The target was a phage gp6-like head-tail connector protein from Lachnospiraceae.

Target sequence: MTAYVEYEFYANDYLNGKQNVIDEKDFSYWAFMASAEIARNTFNRIDTAAIPDEARYCCCEIAEKLCAFEKMKDDSGRILQSYGNDGETGTYMAGDMTENAVNNSIHKIIRKWLGNTGLLYCGV

Starting nanobody, numbered sequentially along the chain: QVQLVESGGGLVQAGGSLRLSCAASGSVSSILIMGWYRQAPGKERELVAAIIVGAGPTYYADSVKGRFTISRDNAKNTVYLQMNSLKPEDTAVYYCAARLTSGYPLYWGQGTQVTVSS

A model of the two together, with the target as the first chain:
Amino acid sequence: MTAYVEYEFYANDYLNGKQNVIDEKDFSYWAFMASAEIARNTFNRIDTAAIPDEARYCCCEIAEKLCAFEKMKDDSGRILQSYGNDGETGTYMAGDMTENAVNNSIHKIIRKWLGNTGLLYCGV
Amino acid sequence: QVQLVESGGGLVQAGGSLRLSCAASGSVSSILIMGWYRQAPGKERELVAAIIVGAGPTYYADSVKGRFTISRDNAKNTVYLQMNSLKPEDTAVYYCAARLTSGYPLYWGQGTQVTVSS
């Protein structure tokens, strides 16, 4: 199992007719990266034999956020260079500030989907 | 501050098997993902396989699915790559990598050479 969610759920249930952010060929990677963030915040508590739908929606939304963030980077991995080829009006962004924004978005997404599930509780 | 030490590389005939090991030390409780990259001469480094520390999900590049298996020994903080049905195109330097967050750069080992002869 590569992730808490499969492409069929993303394409049919999550998107429900919306424009995709992640191409099918790239989905397994971004869903894997999103699953890592969920696993850490749920203390590895999710049973892969019984994945809750909230975790599946959460995984899709985080995967899209991470994919969109990666597309903003240039070939060197710096955010500030992702707009350079077209000479457009880009705001200078320090790498640390950009990562903080992505991390804050991830935490907001996790709280939105999982905040009422009990999976975020730090305890036995 | 994570240190990674690879072992298990070598020369093998096509169709053969190798098992790579990567021992992690230092701030190991902070590691989110461990994995293996490879780099053939003149090519860019590519992700081969990865595992989420303490969780079930694993990732494999399409070129190695069904032939390679990543696993982890939690007690030893060690990740393994079992490489079966090796092909000459698997020849590369294999690097262990660890990631503390999904957005930060990876920590790298020094690499171990895998050479698959015809």
């Amino acid at each position: 199992m590569t992730a808490y969610v499969e492409y069929e759920f993303y394409a049919n249930d999550y998107l429900n007719g919306k424009q995709n952010v992640i191409d099918e060929k790239d989905f397994s990677y971004w869903a894997f990266m999103a699953s890592a963030e969920i696993a850490r915040n749920t203390f590895n508590r999710i049973d892969t034999a019984a994945i809750p739908d909230e975790a599946r929606y959460c995984c899709c939304e985080i995967a899209e956020k991470l994919c969109a963030f990666e597309k903003m980077k240039d070939d060197s991995g710096r955010i500030l260079q992702s707009y350079g080829n077209d000479g457009e009006t880009g705001t200078y962004m320090a790498g640390d500030m950009t990562e903080n924004a992505v991390n804050n978005s991830i935490h907001k997404i996790i709280r939105k989907w999982l905040g009422n599930t009990g999976l975020l509780y730090c305890g036995v | 501050q994570v240190q990674l030490v690879e072992s298990g590389g070598g020369l093998v005939q096509a169709g053969g098997s190798l098992r790579l090991s990567c021992a992690a030390s230092g701030s190991v409780s902070s590691i989110l993902i461990m994995g293996w990259y490879r780099q053939a001469p003149g090519k860019e480094r590519e992700l081969v396989a990865a595992i989420i520390v303490g969780a079930g999900p694993t990732y494999y590049a399409d070129s190695v699915k069904g032939r390679f298996t990543i696993s982890r020994d939690n007690a030893k903080n060690t990740v393994y790559l079992q490489m079966n049905s090796l092909k000459p195109e698997d020849t590369a330097v294999y690097y262990c990598a660890a990631r503390l967050t999904s957005g930060y750069p990876l920590y790298w080992g020094q690499g171990t050479q895998v050479t698959v002869s015809s």

All structures and binding effects described here were computed, and none was measured.

We began with p.Ile51Leu in the binder's CDR2, where the isoleucine only grazed target Phe32. The calculation favored the change, and Leu51 became part of the current lead. Leucine stayed just as marginal to Phe32, so the contacts did not explain the gain.

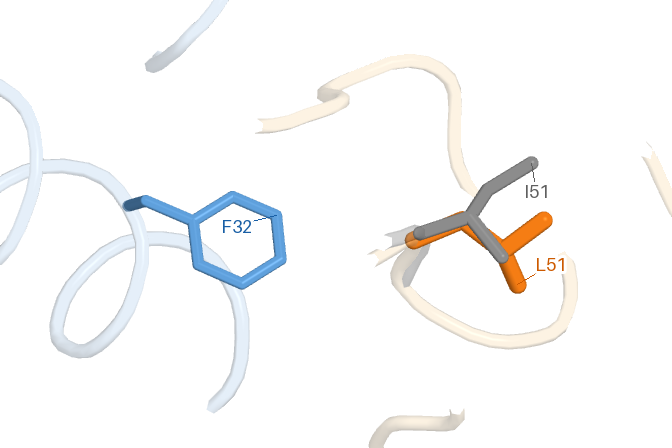
Here is p.Ile51Leu near Phe32, with the old side chain gray, the new one orange and target residues blue. The close-ups each come from a single predicted structure, whose polar contacts are dashed; the description keeps to bonds found in a majority of the models.

Next came p.Leu32Gly in CDR1. The binder's leucine had rested against Ala36 and Arg40 on a target helix. The predicted effect was neutral, and the leucine stayed. Glycine made no lasting contact, and binder Tyr104 also let go of target Glu99, which suggested that these contacts contributed little.

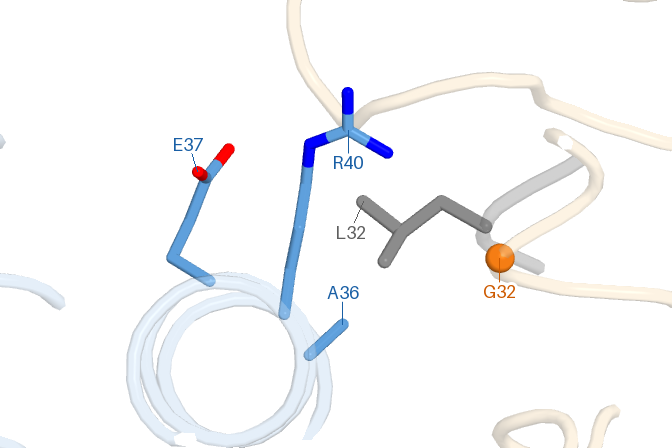
The site of p.Leu32Gly is shown with target Ala36, Glu37 and Arg40.

In CDR3, p.Tyr104Arg replaced a tyrosine that lay against target Glu99 and made a backbone hydrogen bond to it. The calculation showed no preference, so the current lead stood. Arginine merely brushed Glu99: a positive charge near an acidic residue had not produced a salt bridge in this model.

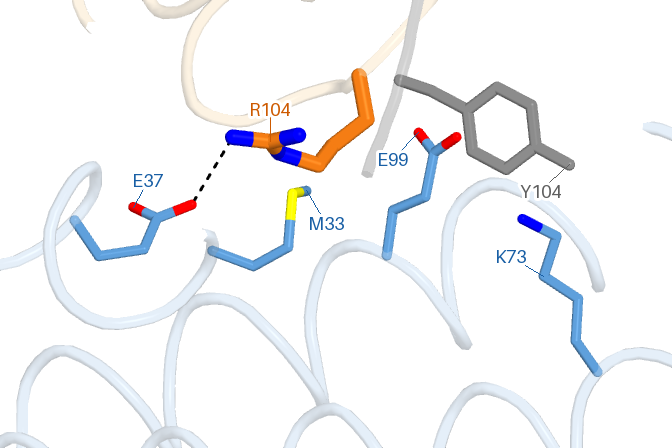
This view shows p.Tyr104Arg with target Met33, Glu37, Lys73 and Glu99.

The following step was p.Ile33Phe + p.Thr58Arg. In CDR1, Ile33 had nestled against target Phe32, Met33 and Ala36, while the backbone of CDR2's Thr58 hydrogen-bonded to target Met1 and Thr2. The pair was predicted to destabilize the complex and was dropped. The new phenylalanine reached only Phe32, and Arg58 kept only the Met1 bond. CDR3 gained a contact with target Arg40 but lost its Met33 contact and backbone bonds to Glu37 and Arg40. The larger ring may have fitted poorly against the helix, though neither change was tested alone.

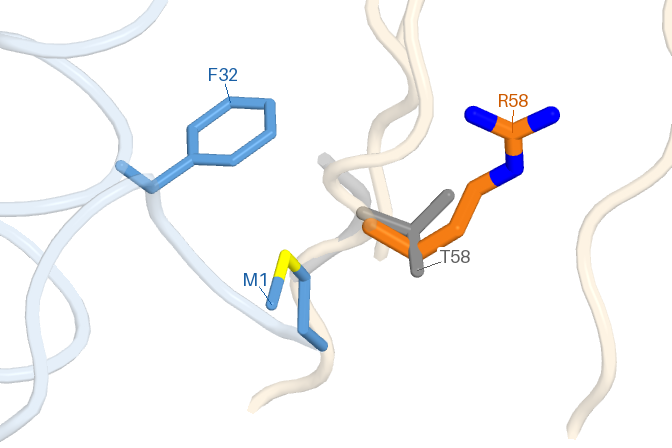
The p.Thr58Arg change appears beside target Met1 and Phe32.

With p.Thr101Leu, we looked at a CDR3 threonine that skimmed target Glu37, Arg40 and Glu99. The result was computed to be about even, and the change was not kept. Leu101 leaned on Arg40 and made a backbone hydrogen bond to it, but binder Leu100 lost its own bond to Arg40, and Ser102 its bonds to Glu37. The gains and losses probably canceled.

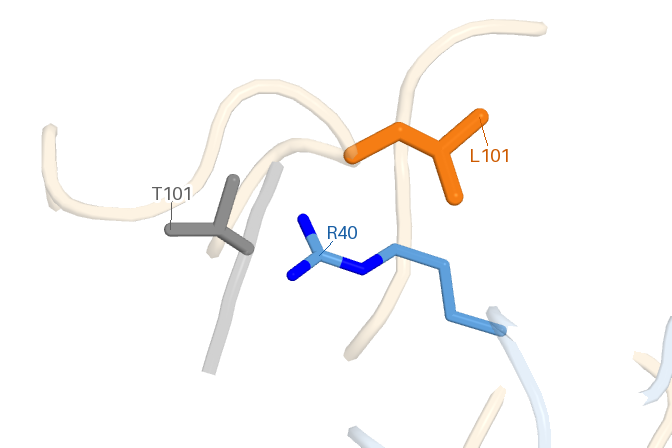
For p.Thr101Leu, the old binder is overlaid on the new pose near target Arg40.

Back in CDR2, p.Pro57Leu replaced a proline that touched target Ala3, Tyr4 and Phe32. This was predicted to stabilize the complex and joined the current lead. Leucine gave up Phe32 but lay along the target's N-terminal loop from Met1 through Tyr4, and binder Tyr59 gained contact with Thr2. A longer nonpolar side chain, on a backbone freed from proline's ring, plausibly followed that loop more closely.

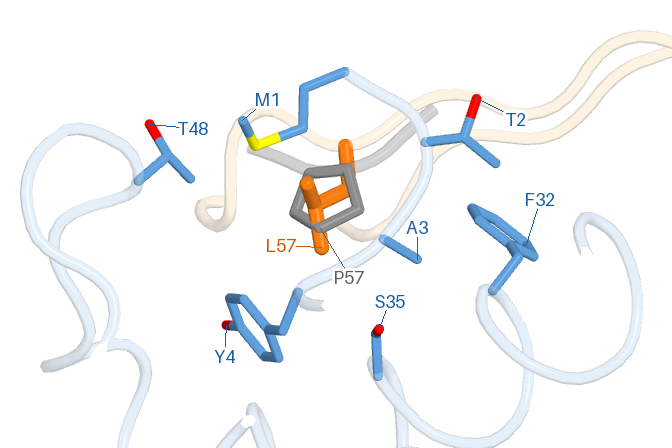
Target Met1 through Tyr4, Phe32, Ser35 and Thr48 surround p.Pro57Leu.

Nearby, p.Gly54Leu added a side chain where the binder had only fleeting contact with Asn44, in a target loop. The predicted effect was negligible, so glycine remained. Leu54 made a backbone hydrogen bond to Asn44, but its side chain found no steady partner, which may explain why the added bulk earned nothing.

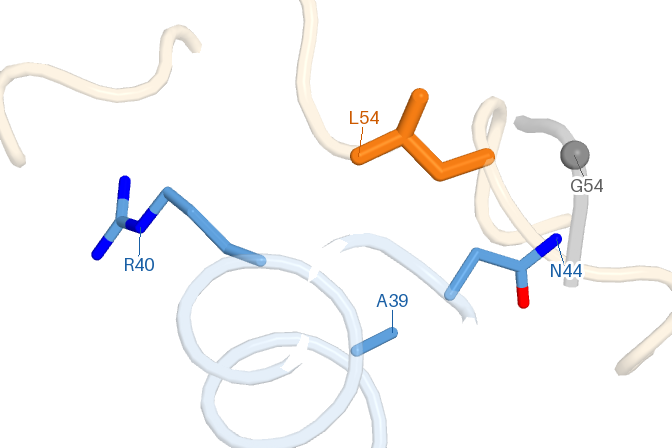
The p.Gly54Leu change is drawn with target Ala39, Arg40 and Asn44.

We then came to p.Tyr59Asn + p.Arg99Lys. CDR2's Tyr59 had spanned target Thr2, Ser28, Tyr29 and Phe32, and CDR3's Arg99 had formed a salt bridge with target Glu37. The calculation disfavored the pair, and it was set aside. Asn59 retained only Thr2 and Phe32, Lys99 settled against Met33 without the salt bridge, and binder Leu32 lost Ala36. Either the missing aromatic surface or the missing ion pair could have been responsible.

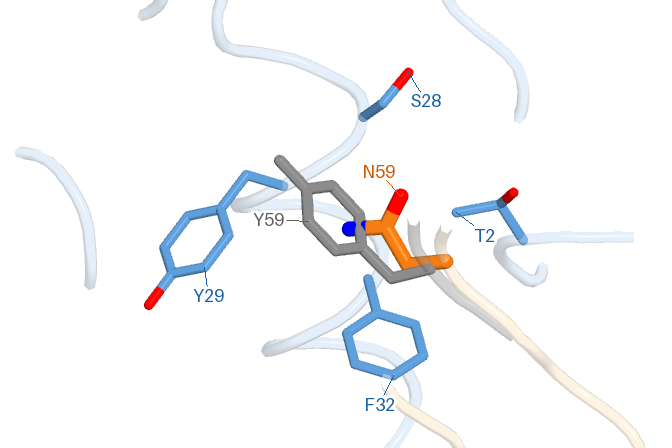
Here p.Tyr59Asn is seen with target Thr2, Ser28, Tyr29 and Phe32.

The change p.Thr58Phe concerned the binder residue whose backbone bonded to target Met1 and Thr2. It was predicted neither to stabilize nor to destabilize the complex, and threonine was retained. Phenylalanine preserved the same bonds, as one might expect where the main chain does the work.

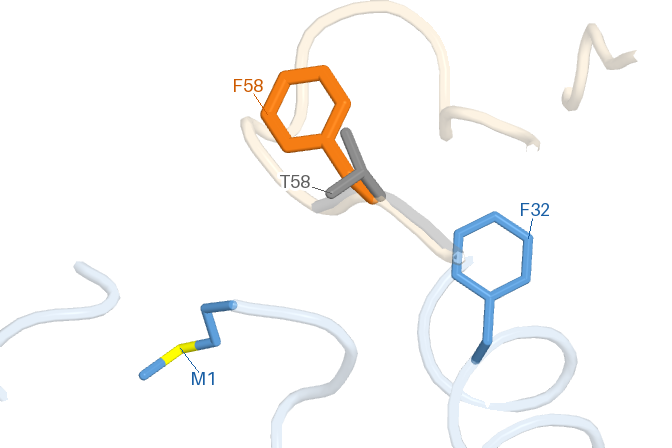
This close-up places p.Thr58Phe beside target Met1 and Phe32.

In CDR3, p.Ser102Asp altered a serine that, in the current lead, had no persistent contact with the target. The calculation was indifferent, and the serine stayed. Aspartate found no partner either, so its charge presumably faced solvent.

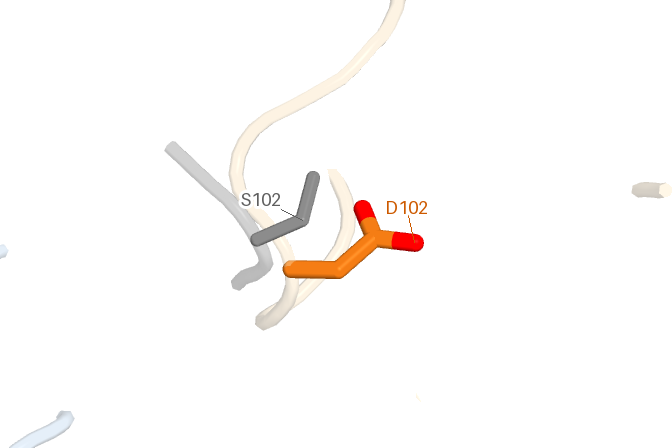
The p.Ser102Asp change is shown with no target residue close enough to draw.

Another step combined p.Gly54Phe + p.Tyr59Lys in CDR2. The glycine had hovered near target Asn44, and the tyrosine had covered Thr2, Ser28, Tyr29 and Phe32. The predicted effect was strongly negative, and neither change was kept. Yet contacts were plentiful: Phe54 met Ala39 and Arg40 and made a backbone bond to Asn44, Lys59 touched Thr2, Tyr29 and Phe32 and hydrogen-bonded to Ser28, and binder Ser102 reached target Leu66. These contacts did not explain the penalty, although placing a charge among aromatic rings may have been costly.

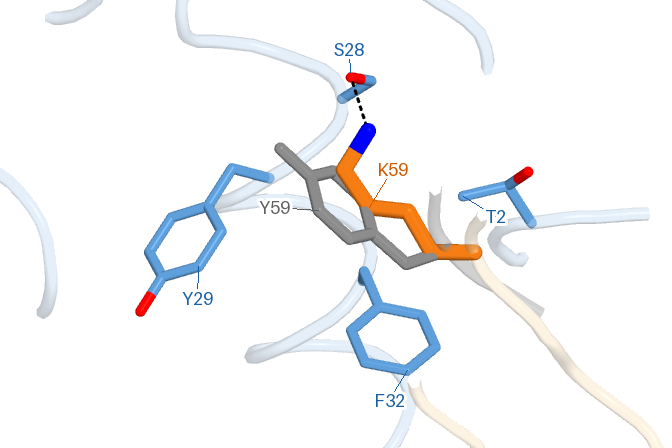
The p.Tyr59Lys half of the pair is drawn with target Thr2, Ser28, Tyr29 and Phe32.

Then p.Tyr59Lys was made alone, replacing the same ring over target Thr2, Ser28, Tyr29 and Phe32. It was computed to be unfavorable, though less so than the pair, and was discarded. Lysine reached all the same residues and hydrogen-bonded to Ser28, but binder Leu32 lost Ala36 and framework Leu47 lost Tyr29. A flexible, charged chain seemed a poor substitute for a flat ring here. The comparison also suggested that Phe54 had added to the previous penalty.

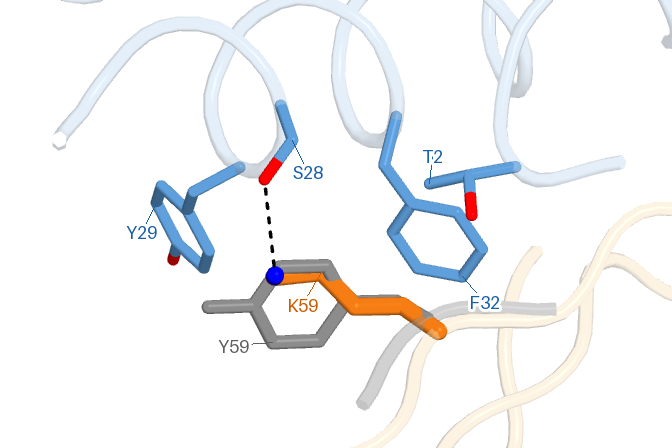
The single change p.Tyr59Lys appears with target Thr2, Ser28, Tyr29 and Phe32.

Also in CDR2, p.Ala55Lys lengthened a residue that sat lightly among target Tyr4, Ala39, Asn44 and Thr48. The calculation disfavored it, and alanine remained. Lysine lay against Asn44 and hydrogen-bonded to the target backbone at Asn44 and Ile46, but the binder shifted and its Ile33 lost target Met33. The long side chain may have been accommodated at the expense of the overall fit.

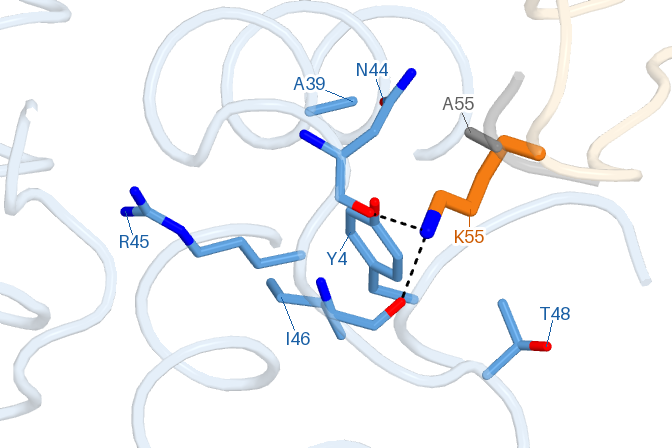
Around p.Ala55Lys are target Tyr4, Ala39, Asn44, Arg45, Ile46 and Thr48.

We returned to CDR3 with p.Gly103Glu + p.Tyr104Arg. The glycine had no regular partner, and the tyrosine by now only brushed target Glu99. The predicted effect was positive, and both changes entered the current lead. Arg104 formed a salt bridge with target Glu37, lay against Glu99 and Val102, and made a backbone hydrogen bond to Glu99 and a hydrogen bond to Asn103. Glu103 only skimmed Glu99, and binder Ile33 lost Met33. Since arginine alone had been neutral earlier, Glu103 or the intervening Leu57 may have helped position it, but the credit could not be divided.

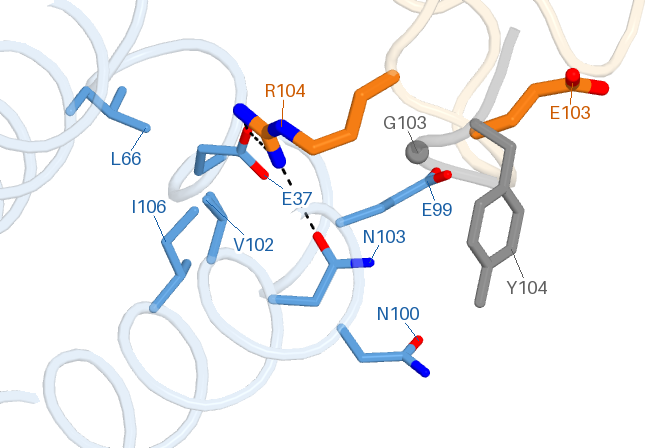
The pair p.Gly103Glu + p.Tyr104Arg is shown with target residues including Glu37, Glu99, Val102 and Asn103.

The change p.Leu51Phe revisited the CDR2 leucine at the fringe of target Phe32. The predicted effect was essentially nil, so leucine stayed. The ring came into no firmer contact with Phe32, suggesting that this position offered little direct grip.

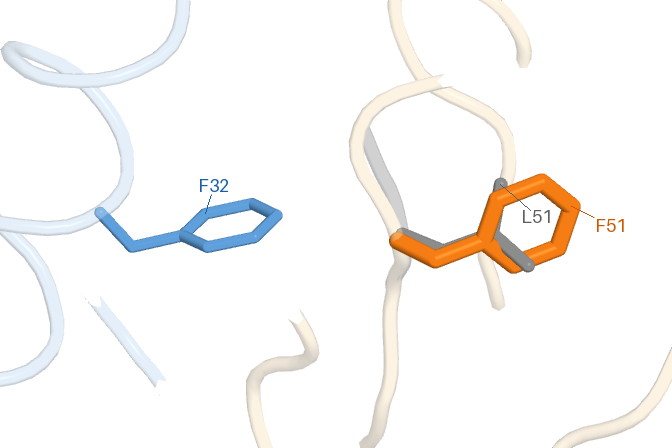
This view shows p.Leu51Phe and target Phe32.

Next, p.Arg99Gln + p.Arg104Thr replaced both CDR3 arginines that paired with target Glu37, the latter also touching Glu99, Val102 and Asn103. This was predicted to destabilize the complex and was not adopted. Neither new residue held on to the target, the binder moved, and its Thr101 lost target Arg40. Removing the positive charges probably left the loop without its anchor.

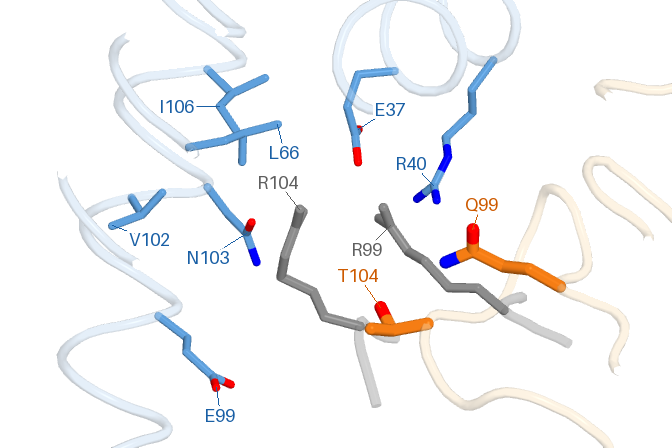
The pair p.Arg99Gln + p.Arg104Thr is drawn with target residues including Glu37, Arg40 and Glu99.

In p.Thr101Phe + p.Arg104Thr, the binder kept Arg99 but exchanged the threonine resting on target Arg40 and the arginine engaging Glu37, Glu99, Val102 and Asn103. The combination was computed to be unfavorable, and the current lead stood. Phe101 only grazed Arg40, and Thr104 again had no stable partner. Losing Arg104 was common to both of these steps, making it a likely cause, though it was never isolated.

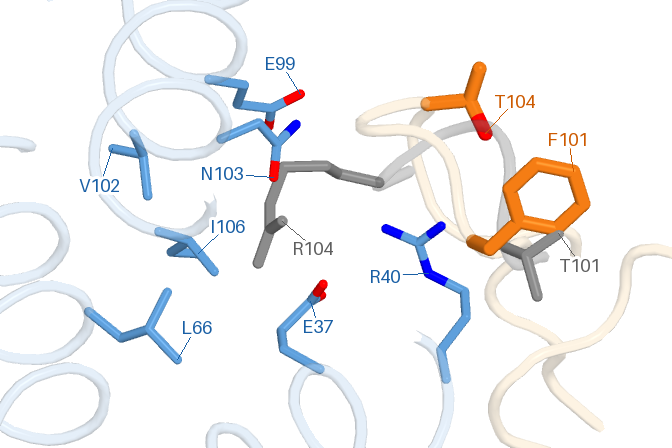
Here p.Thr101Phe + p.Arg104Thr appears with target residues including Glu37, Arg40 and Glu99.

In CDR2, p.Ile52His replaced an isoleucine seated against target Phe32, Ser35 and Ala36. The predicted effect was negative, and isoleucine was kept. Histidine touched Ala36 and hydrogen-bonded to its backbone but left Phe32 and Ser35. Binder Leu57 took up those contacts while losing Ala3, and Ile33 regained Met33. In CDR3, the Arg99 salt bridge and Thr101's contact with Arg40 disappeared. A polar ring apparently suited this largely nonpolar helix face less well than a branched hydrocarbon.

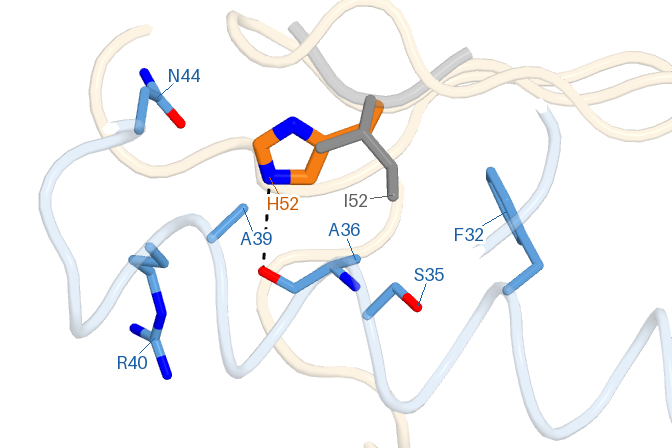
The p.Ile52His change is shown with target Phe32, Ser35, Ala36, Ala39, Arg40 and Asn44.

The best design overall carried p.Ile51Leu + p.Pro57Leu + p.Gly103Glu + p.Tyr104Arg. The calculation strongly favored it over the starting nanobody, and its interface was modelled with confidence.

Final sequence: QVQLVESGGGLVQAGGSLRLSCAASGSVSSILIMGWYRQAPGKERELVAALIVGAGLTYYADSVKGRFTISRDNAKNTVYLQMNSLKPEDTAVYYCAARLTSERPLYWGQGTQVTVSS

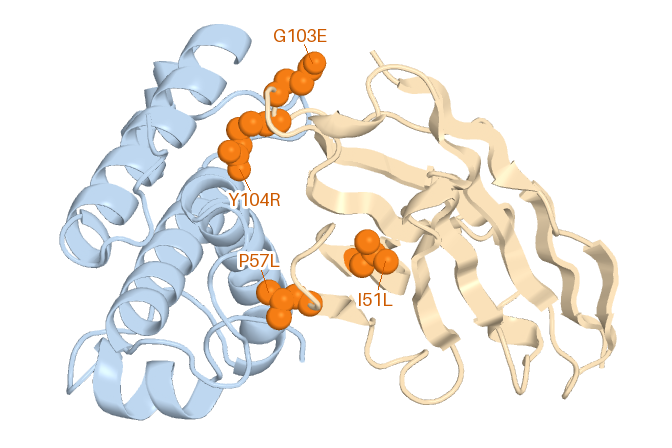
The whole final complex has the target in pale blue, the binder in pale orange and the changed side chains as orange spheres.

So what did this target want from a binder? The predictions favored nonpolar and aromatic cover for the target helix bearing Tyr29, Phe32 and Ala36. Binder Ile33, Leu47, Ala50, Ile52 and Tyr59 supplied it, with the clearest evidence for isoleucine at 52 and tyrosine at 59. Along the target's N-terminal loop, they favored leucine over proline at binder position 57, next to backbone hydrogen bonds from 58 that either threonine or phenylalanine could provide. At target Glu37 and the helix bearing Glu99, they favored designs with binder Arg99 and Arg104, the latter accompanied by Glu103. Leucine at binder position 51 also helped, for reasons the contacts did not reveal.

The predictions argued against histidine at binder position 52, lysine at 55 or 59, and combinations that removed the CDR3 arginines or put phenylalanine at 33 or 54. Single changes at 32, 54, 101 and 102 made little difference. New hydrogen bonds alone were a poor guide, since the calculation repeatedly disfavored designs that gained them while disturbing the fit against the target's Phe32 helix.